# Side-chain variation in a minibinder against an SMI1/KNR4 family protein

The target is an SMI1/KNR4 family protein from Comamonas.

Target sequence: MRNAIRSFQIPAPLQTLYDAAAAIGPQFGLSPEAVFGDCGLRLEIPPIPSYIDWCTPRNVMTFATTGCDSVHYSYLVDERLPDSVSPIVMTLPCVNELSWVIAENFQEFFDYGYYVGWRELEQLYYEDEKGEACFHEASQSLNNLGMQQLPLLHKALNMQAVLPTLQRFGNLQKKYQALLNIPPMPPEHA

Starting binder sequence: MEKAIIRRLIGETEDNLASLPARKAAELAKAGEEDRERVIKMFAKKRKSYELNKKFYEAELAQ

Structure prediction before any mutation:
Amino acid sequence: MRNAIRSFQIPAPLQTLYDAAAAIGPQFGLSPEAVFGDCGLRLEIPPIPSYIDWCTPRNVMTFATTGCDSVHYSYLVDERLPDSVSPIVMTLPCVNELSWVIAENFQEFFDYGYYVGWRELEQLYYEDEKGEACFHEASQSLNNLGMQQLPLLHKALNMQAVLPTLQRFGNLQKKYQALLNIPPMPPEHA
Amino acid sequence: MEKAIIRRLIGETEDNLASLPARKAAELAKAGEEDRERVIKMFAKKRKSYELNKKFYEAELAQ
Repeated sequence: MRNAIRSFQIPAPLQTLYDAAAAIGPQFGLSPEAVFGDCGLRLEIPPIPSYIDWCTPRNVMTFATTGCDSVHYSYLVDERLPDSVSPIVMTLPCVNELSWVIAENFQEFFDYGYYVGWRELEQLYYEDEKGEACFHEASQSLNNLGMQQLPLLHKALNMQAVLPTLQRFGNLQKKYQALLNIPPMPPEHA
Repeated sequence: MEKAIIRRLIGETEDNLASLPARKAAELAKAGEEDRERVIKMFAKKRKSYELNKKFYEAELAQ
């Protein structure tokens, strides 16, 4: 966005993702925004300030969507954070009031997608431990599910296998929830 | 450029709305009887969310 750009710089890990999208996209005949869509990362290039949805925190920059149910990923921008910390927020508009800190930095977020990409992370919140167990089971089978872009992302982002857990999400939410500037629900949504 | 982004988001929202009936039918076909009400409520919430988001984007476009 124009106003955000005057003092905004794209975080280096996010720029690496954008560069990977630009380099890999032609191999699949896809734009940088679309090339990782099957992995659950439809990219916003450049990131969009928070107003994609009413429930999106106002102090985040949204860099990707899953392409389903308006689920989107953003990074928190807050001057109180150390330079080494860039909390990643997953927003689930269709379940109202769910904007959750799921990773402490971009690398942790990237690592969550190592086995099966990012489309199914939302299942951890819908199914509690059942969704977590299913996500971990699929990951342990090393089933890439035909996503040809994912091995290329492994190299481009120097990804390591890290399994997301509800315990980790809960700890991060407690640590960072107070920093999220979430607008009030509009009357029409109540 | 900002308006171009808003128009794209409106289009994506419209595509998502158009896909909801088929997605709902697919989920109901997989659901047991005990899950049918949950699936129906879930898709009603999705439709409402998309409709409200579209209104939000249209208001932004008009400014």

All structures and binding effects described here are computed predictions, not measurements.

## E2K/E12D/N53M

Carrying E2K/E12D/N53M, the binder is predicted to bind much like the starting sequence, which remains the working design. On helix 1, the shorter D12 loses the salt bridge to target R42, while K2 finds no lasting partner. On helix 2, M53 trades a hydrogen bond to target D53 for packing against target S70 and P93. Binder F56 also leaves target Y51. The new packing may offset these losses.

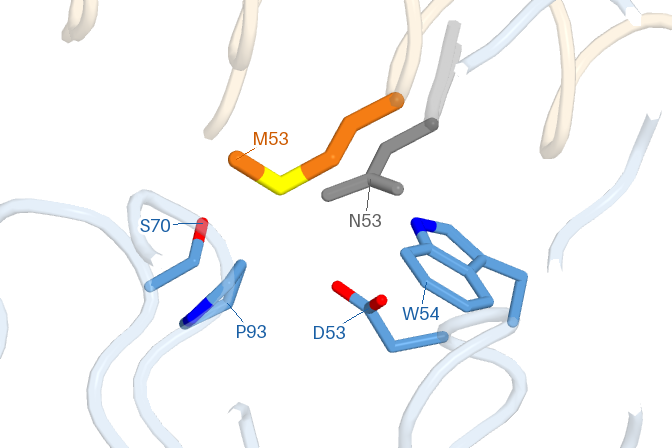
N53M is shown near target D53, W54, S70 and P93, with the old side chain gray, the new one orange and target residues blue. Dashes in these pictures mark polar contacts in a single prediction; some don't hold up in repeat predictions, and the text doesn't count them.

## E2M/I5W/K46Y

E2M/I5W/K46Y likely disfavors complex formation and is set aside. In the working design, binder I5 rests against target I48, and binder K46, on helix 2, lies against target C94 and forms a salt bridge with D69. The candidate has no reliably modelled pose, but the lost charge and the bulky tryptophan are both plausible liabilities.

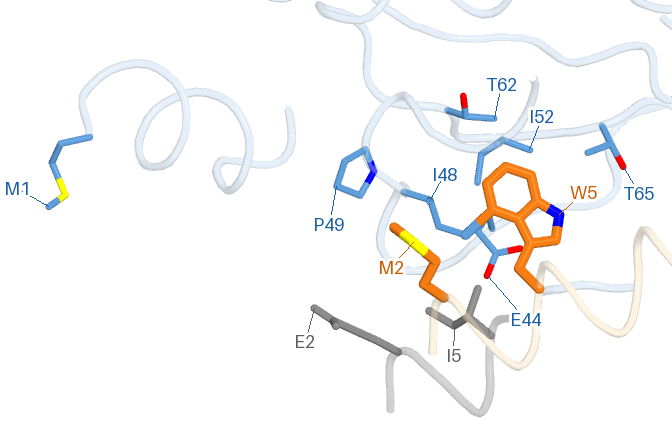
I5W and E2M are shown with target residues including M1, I48 and P49.

## E2K/Y50S/L52G

With E2K/Y50S/L52G in place, the binder is expected to hold the target about as before, so the working design stays. Binder S50 gives up the tyrosine's packing and backbone hydrogen bond at target D69. Binder G52 replaces packing against target E188 and H189 with a hydrogen bond from its own backbone to H189, and binder F56 loses target Y51. Compensation may come from new contacts: binder D35 pairs with target K130, while binder M42 and K46 reach target Y126.

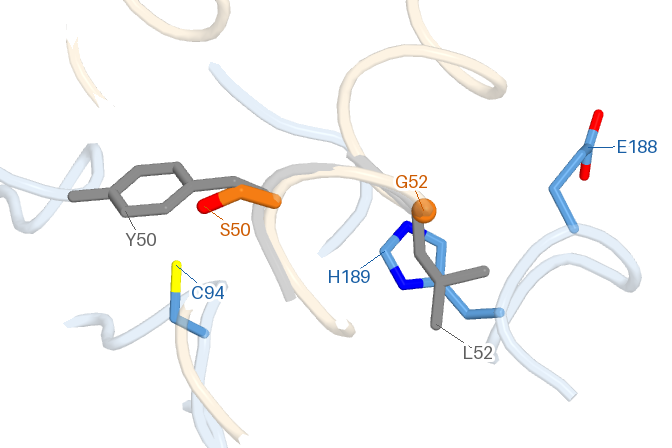
L52G and Y50S appear near target C94, E188 and H189, with the old binder laid onto the new pose.

## R8L/R38Y/K48Q

Carrying R8L/R38Y/K48Q, the binder is predicted to bind worse than the working design, which is retained. Binder R8, on helix 1, forms a salt bridge with target E44 that leucine cannot make, whereas binder R38 and K48 only graze the target. The missing bridge is the simplest explanation, though the candidate yields no dependable complex to confirm it.

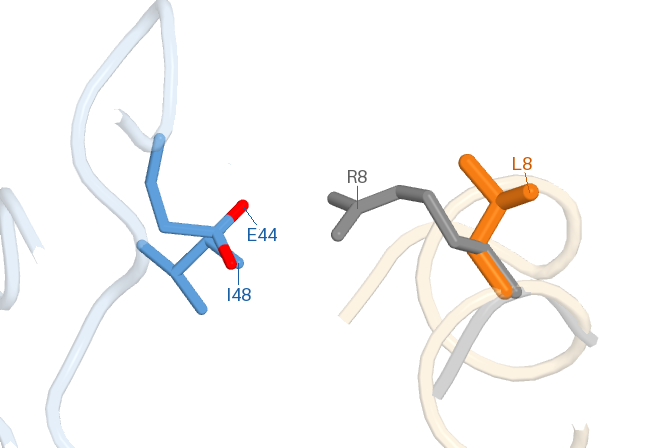
R8L is overlaid on the earlier pose beside target E44 and I48.

## E2F/R23I/K48Q

E2F/R23I/K48Q likely hinders association and is not kept. Binder E2 and K48 merely brush the two ends of the target chain, but R23, on binder helix 1, pairs with target D69. Isoleucine removes that charge, which may account for the decline, although the candidate's placement is uncertain.

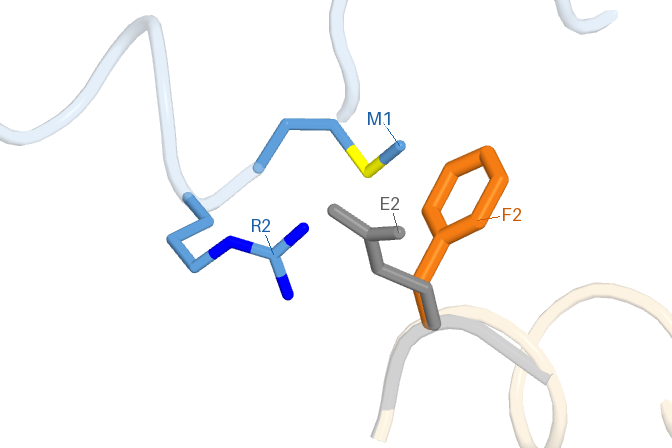
E2F is overlaid on the earlier pose beside target M1 and R2.

## R23M/L52Y

Once R23M/L52Y is introduced, modelled binding is looser, and the candidate is dropped. Methionine keeps much of the length of binder R23 without its attraction to target D69. Tyrosine puts a larger ring where binder L52 meets target E188 and H189. No clear pose emerges, and either mutation could be responsible.

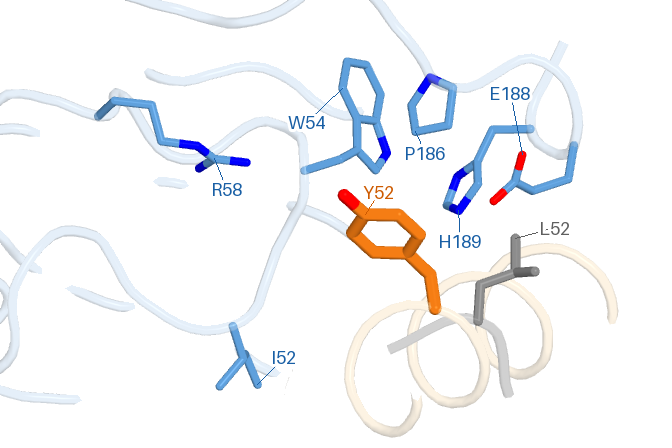
L52Y is shown with target residues including W54, E188 and H189.

## K46H/L52D/F56M

With K46H/L52D/F56M, the binder is expected to bind less well, so the working design stands. Its new contacts cannot be assigned, but chemistry suggests several costs. Histidine is shorter than lysine and mostly neutral, making it a poorer partner for target D69. Aspartate brings negative charge near target E188, and methionine removes the ring that lies against target Y51.

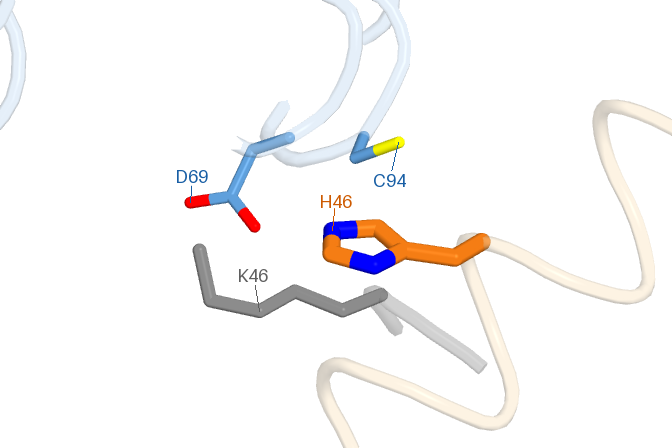
K46H is shown beside target D69 and C94.

## R8D/L9A/Y57F

R8D/L9A/Y57F likely works against complex formation and is discarded. Binder D8 places like charge where arginine pairs with target E44. Binder F57 lacks the hydroxyl available for tyrosine's hydrogen bond to the backbone of target I52, while binder L9 has no persistent contact to lose. Repulsion is a reasonable suspect, though the bound arrangement is unresolved.

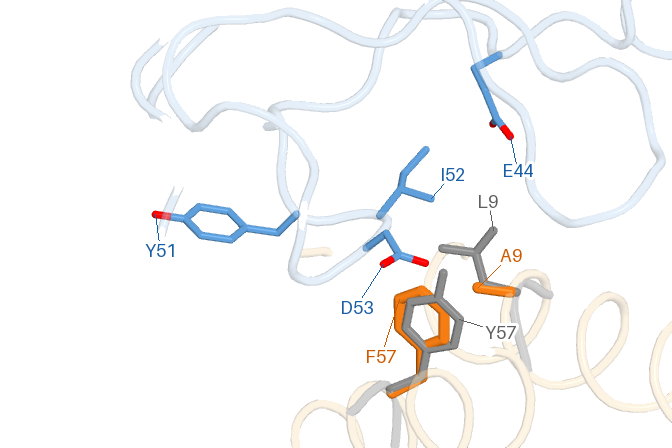
Y57F and L9A are overlaid on the earlier pose near target E44, Y51, I52 and D53.

## R8N/R23K

Once the binder takes on R8N/R23K, its predicted hold loosens, and neither mutation is kept. Neutral asparagine cannot preserve the salt bridge to target E44. Lysine retains the charge that suits target D69 but has less reach than arginine. Without a trustworthy pose or single mutations, these effects cannot be separated.

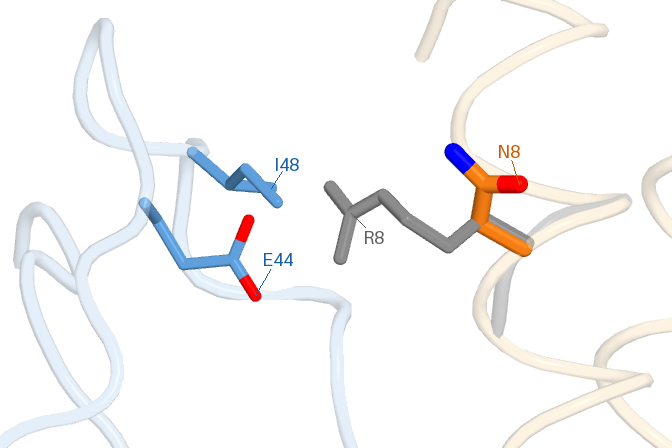
R8N is overlaid on the earlier pose beside target E44 and I48.

## V39I/L52I

Carrying V39I/L52I, the binder is computed to bind about as well as the working design, which continues unchanged. Binder position 39 makes no stable contact with either side chain. Binder I52 gives up leucine's packing against target E188 and H189 and only skims W54, while binder F56 loses target Y51. These packing contacts appear dispensable here.

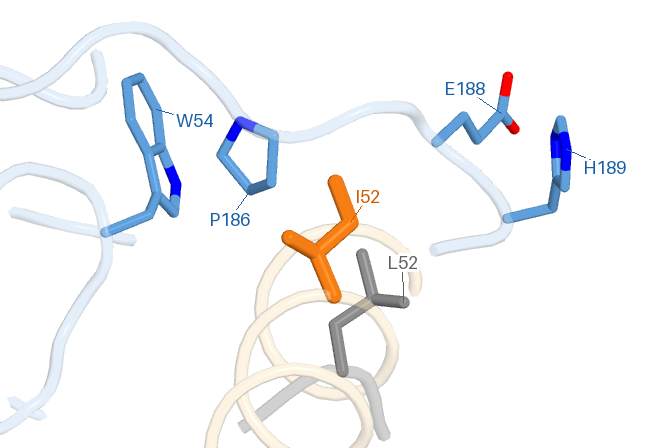
L52I is shown near target W54, P186, E188 and H189.

## E2W/K45M/K46Y

E2W/K45M/K46Y likely disfavors binding and is not carried forward. Binder E2 and K45 touch the target only lightly, whereas K46 supplies a salt bridge to target D69. The candidate cannot be placed with confidence, but removing adjacent positive charges near this acidic loop residue may explain the result.

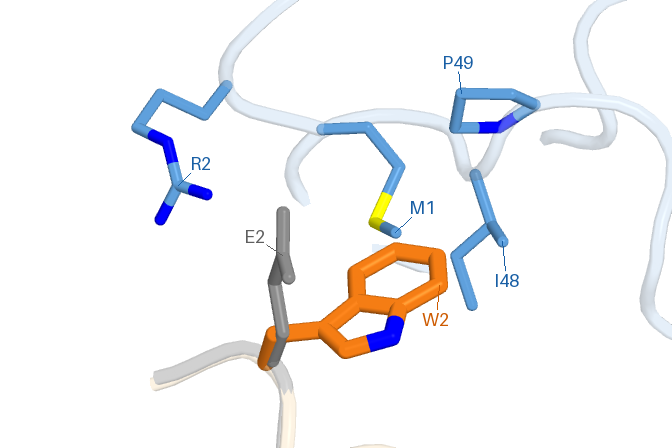
E2W is overlaid on the earlier pose near target M1, R2, I48 and P49.

## R8D/S49F

With R8D/S49F installed, the binder is expected to hold the target more loosely, and the working design is retained. Aspartate again reverses the charge facing target E44. The small binder S49 sits against target C94, where phenylalanine may not fit. Both explanations are inferences, since the model settles on no convincing complex.

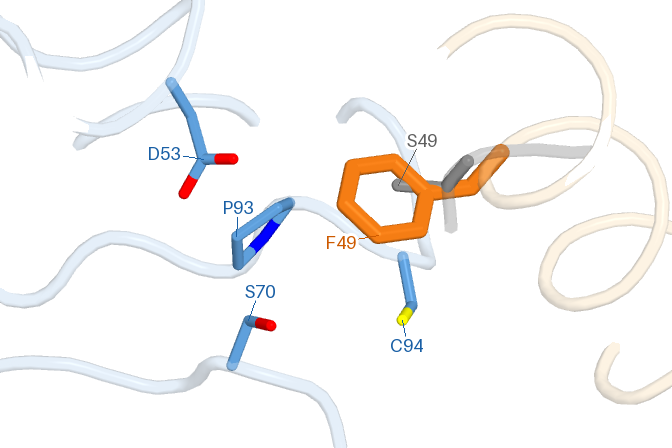
S49F is shown near target D53, S70, P93 and C94.

## K48N/F56S/Y57L

Carrying K48N/F56S/Y57L, the binder is predicted to bind far better, and this candidate becomes the working design. Binder N48 has no regular partner. Binder S56 lies against target W54, where phenylalanine meets Y51 in the earlier pose. Binder L57 surrenders the hydrogen bond and packing at target I52, only brushing Y51 and I52.

The pose shifts, bringing binder L52 against target W54 and letting binder N53 hydrogen-bond to that residue's backbone. Smaller side chains near the end of helix 2 may allow it to settle onto this loop, but no single mutation can be credited.

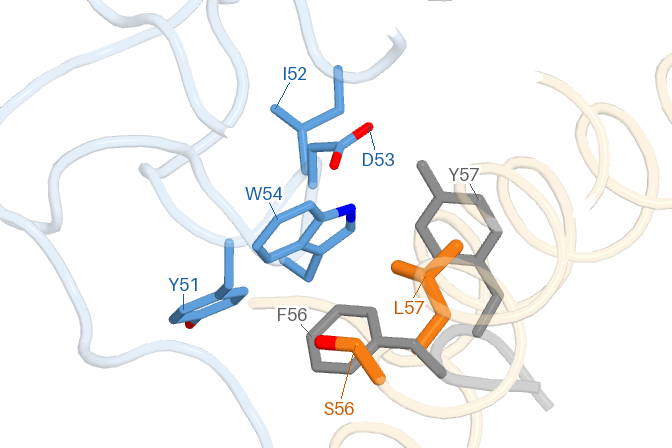
Y57L and F56S are shown beside target Y51, I52, D53 and W54.

## R8N/S56T

R8N/S56T likely disfavors complex formation strongly relative to the new working design, and is set aside. Asparagine removes the binder's charge opposite target E44, while threonine adds a branch where binder S56 meets target W54. The pose is uncertain, but the decline matches every earlier candidate lacking binder R8.

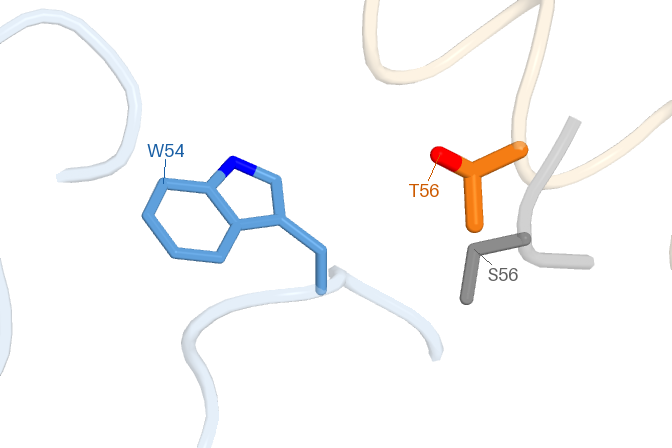
S56T is shown beside target W54.

## R8H/N16V/K46M

Once R8H/N16V/K46M is introduced, predicted binding is far looser, so the working design stays. The candidate replaces the binder's R8 and K46, which form salt bridges to target E44 and D69, as well as N16, which lightly touches target S70. No reliable structure results, but losing both charges is a plausible cause.

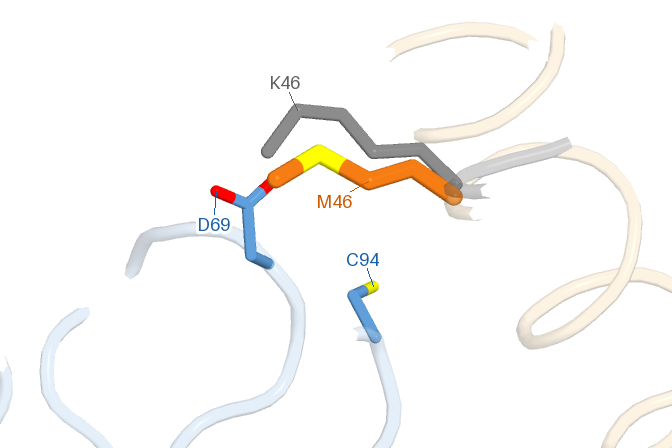
K46M is overlaid on the earlier pose beside target D69 and C94.

## Y50H/S56F

Carrying Y50H/S56F, the binder is predicted to bind better than the working design, and both mutations are kept. In the shifted pose, binder Y50 only grazes target D69 and S70. H50 instead hydrogen-bonds to target D69 and nestles against D69 and C94. The restored binder F56 spans target Y51, D53 and W54, where serine reaches only W54.

Binder N16 also gains a hydrogen bond to the backbone of target D69, while binder K46 loses its packing there but keeps the salt bridge. Either mutation may drive the gain, and the result suggests that phenylalanine at 56 is not itself an obstacle.

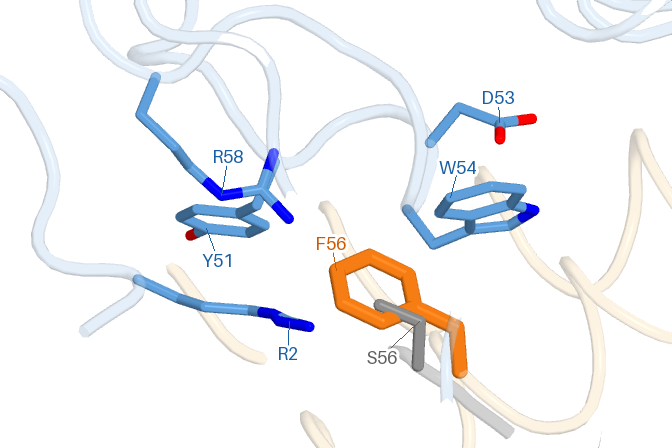
S56F is shown with target residues including Y51, D53 and W54.

## The resulting design and the target's preferences

The best design overall carries K48N/Y50H/Y57L and is predicted to bind far better than the start.

Final binder sequence: MEKAIIRRLIGETEDNLASLPARKAAELAKAGEEDRERVIKMFAKKRNSHELNKKFLEAELAQ

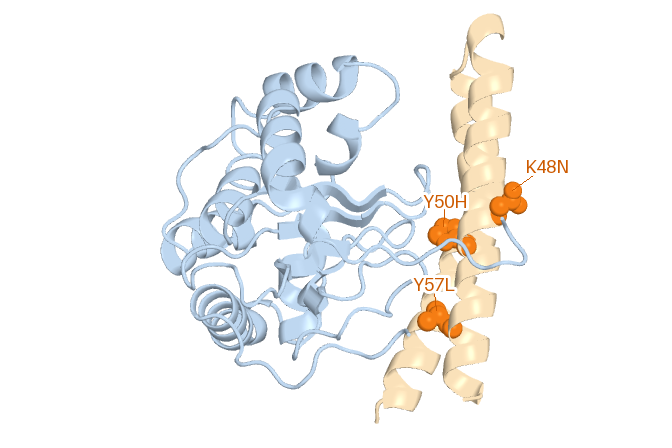
The whole final complex is shown with the target pale blue, the binder pale orange and side chains that differ from the start as orange spheres.

The predictions favor positive side chains facing the target's acidic loop residues: binder R8 for target E44, and binder R23 and K46 for target D69. Every candidate replacing one of these fares worse, although each also carries other mutations.

Around those charges, the favored binder uses compact polar side chains. Its N16 and H50 hydrogen-bond to target D69, its S49 to the backbone of target P93, and its N53 to target D53 and the backbone of W54. Binder K45 adds a hydrogen bond to target N96. Nonpolar packing comes from binder L9 against target I52, binder L52 against target H189, and the binder's F56 ring against target Y51 and W54.

The predictions argue against neutralizing or reversing the salt-bridging charges and, more tentatively, against bulky rings at binder positions 5 and 49. They favor leucine over tyrosine at binder position 57, at least alongside N48, with helix 2 seated against the target's Y51–W54 loop.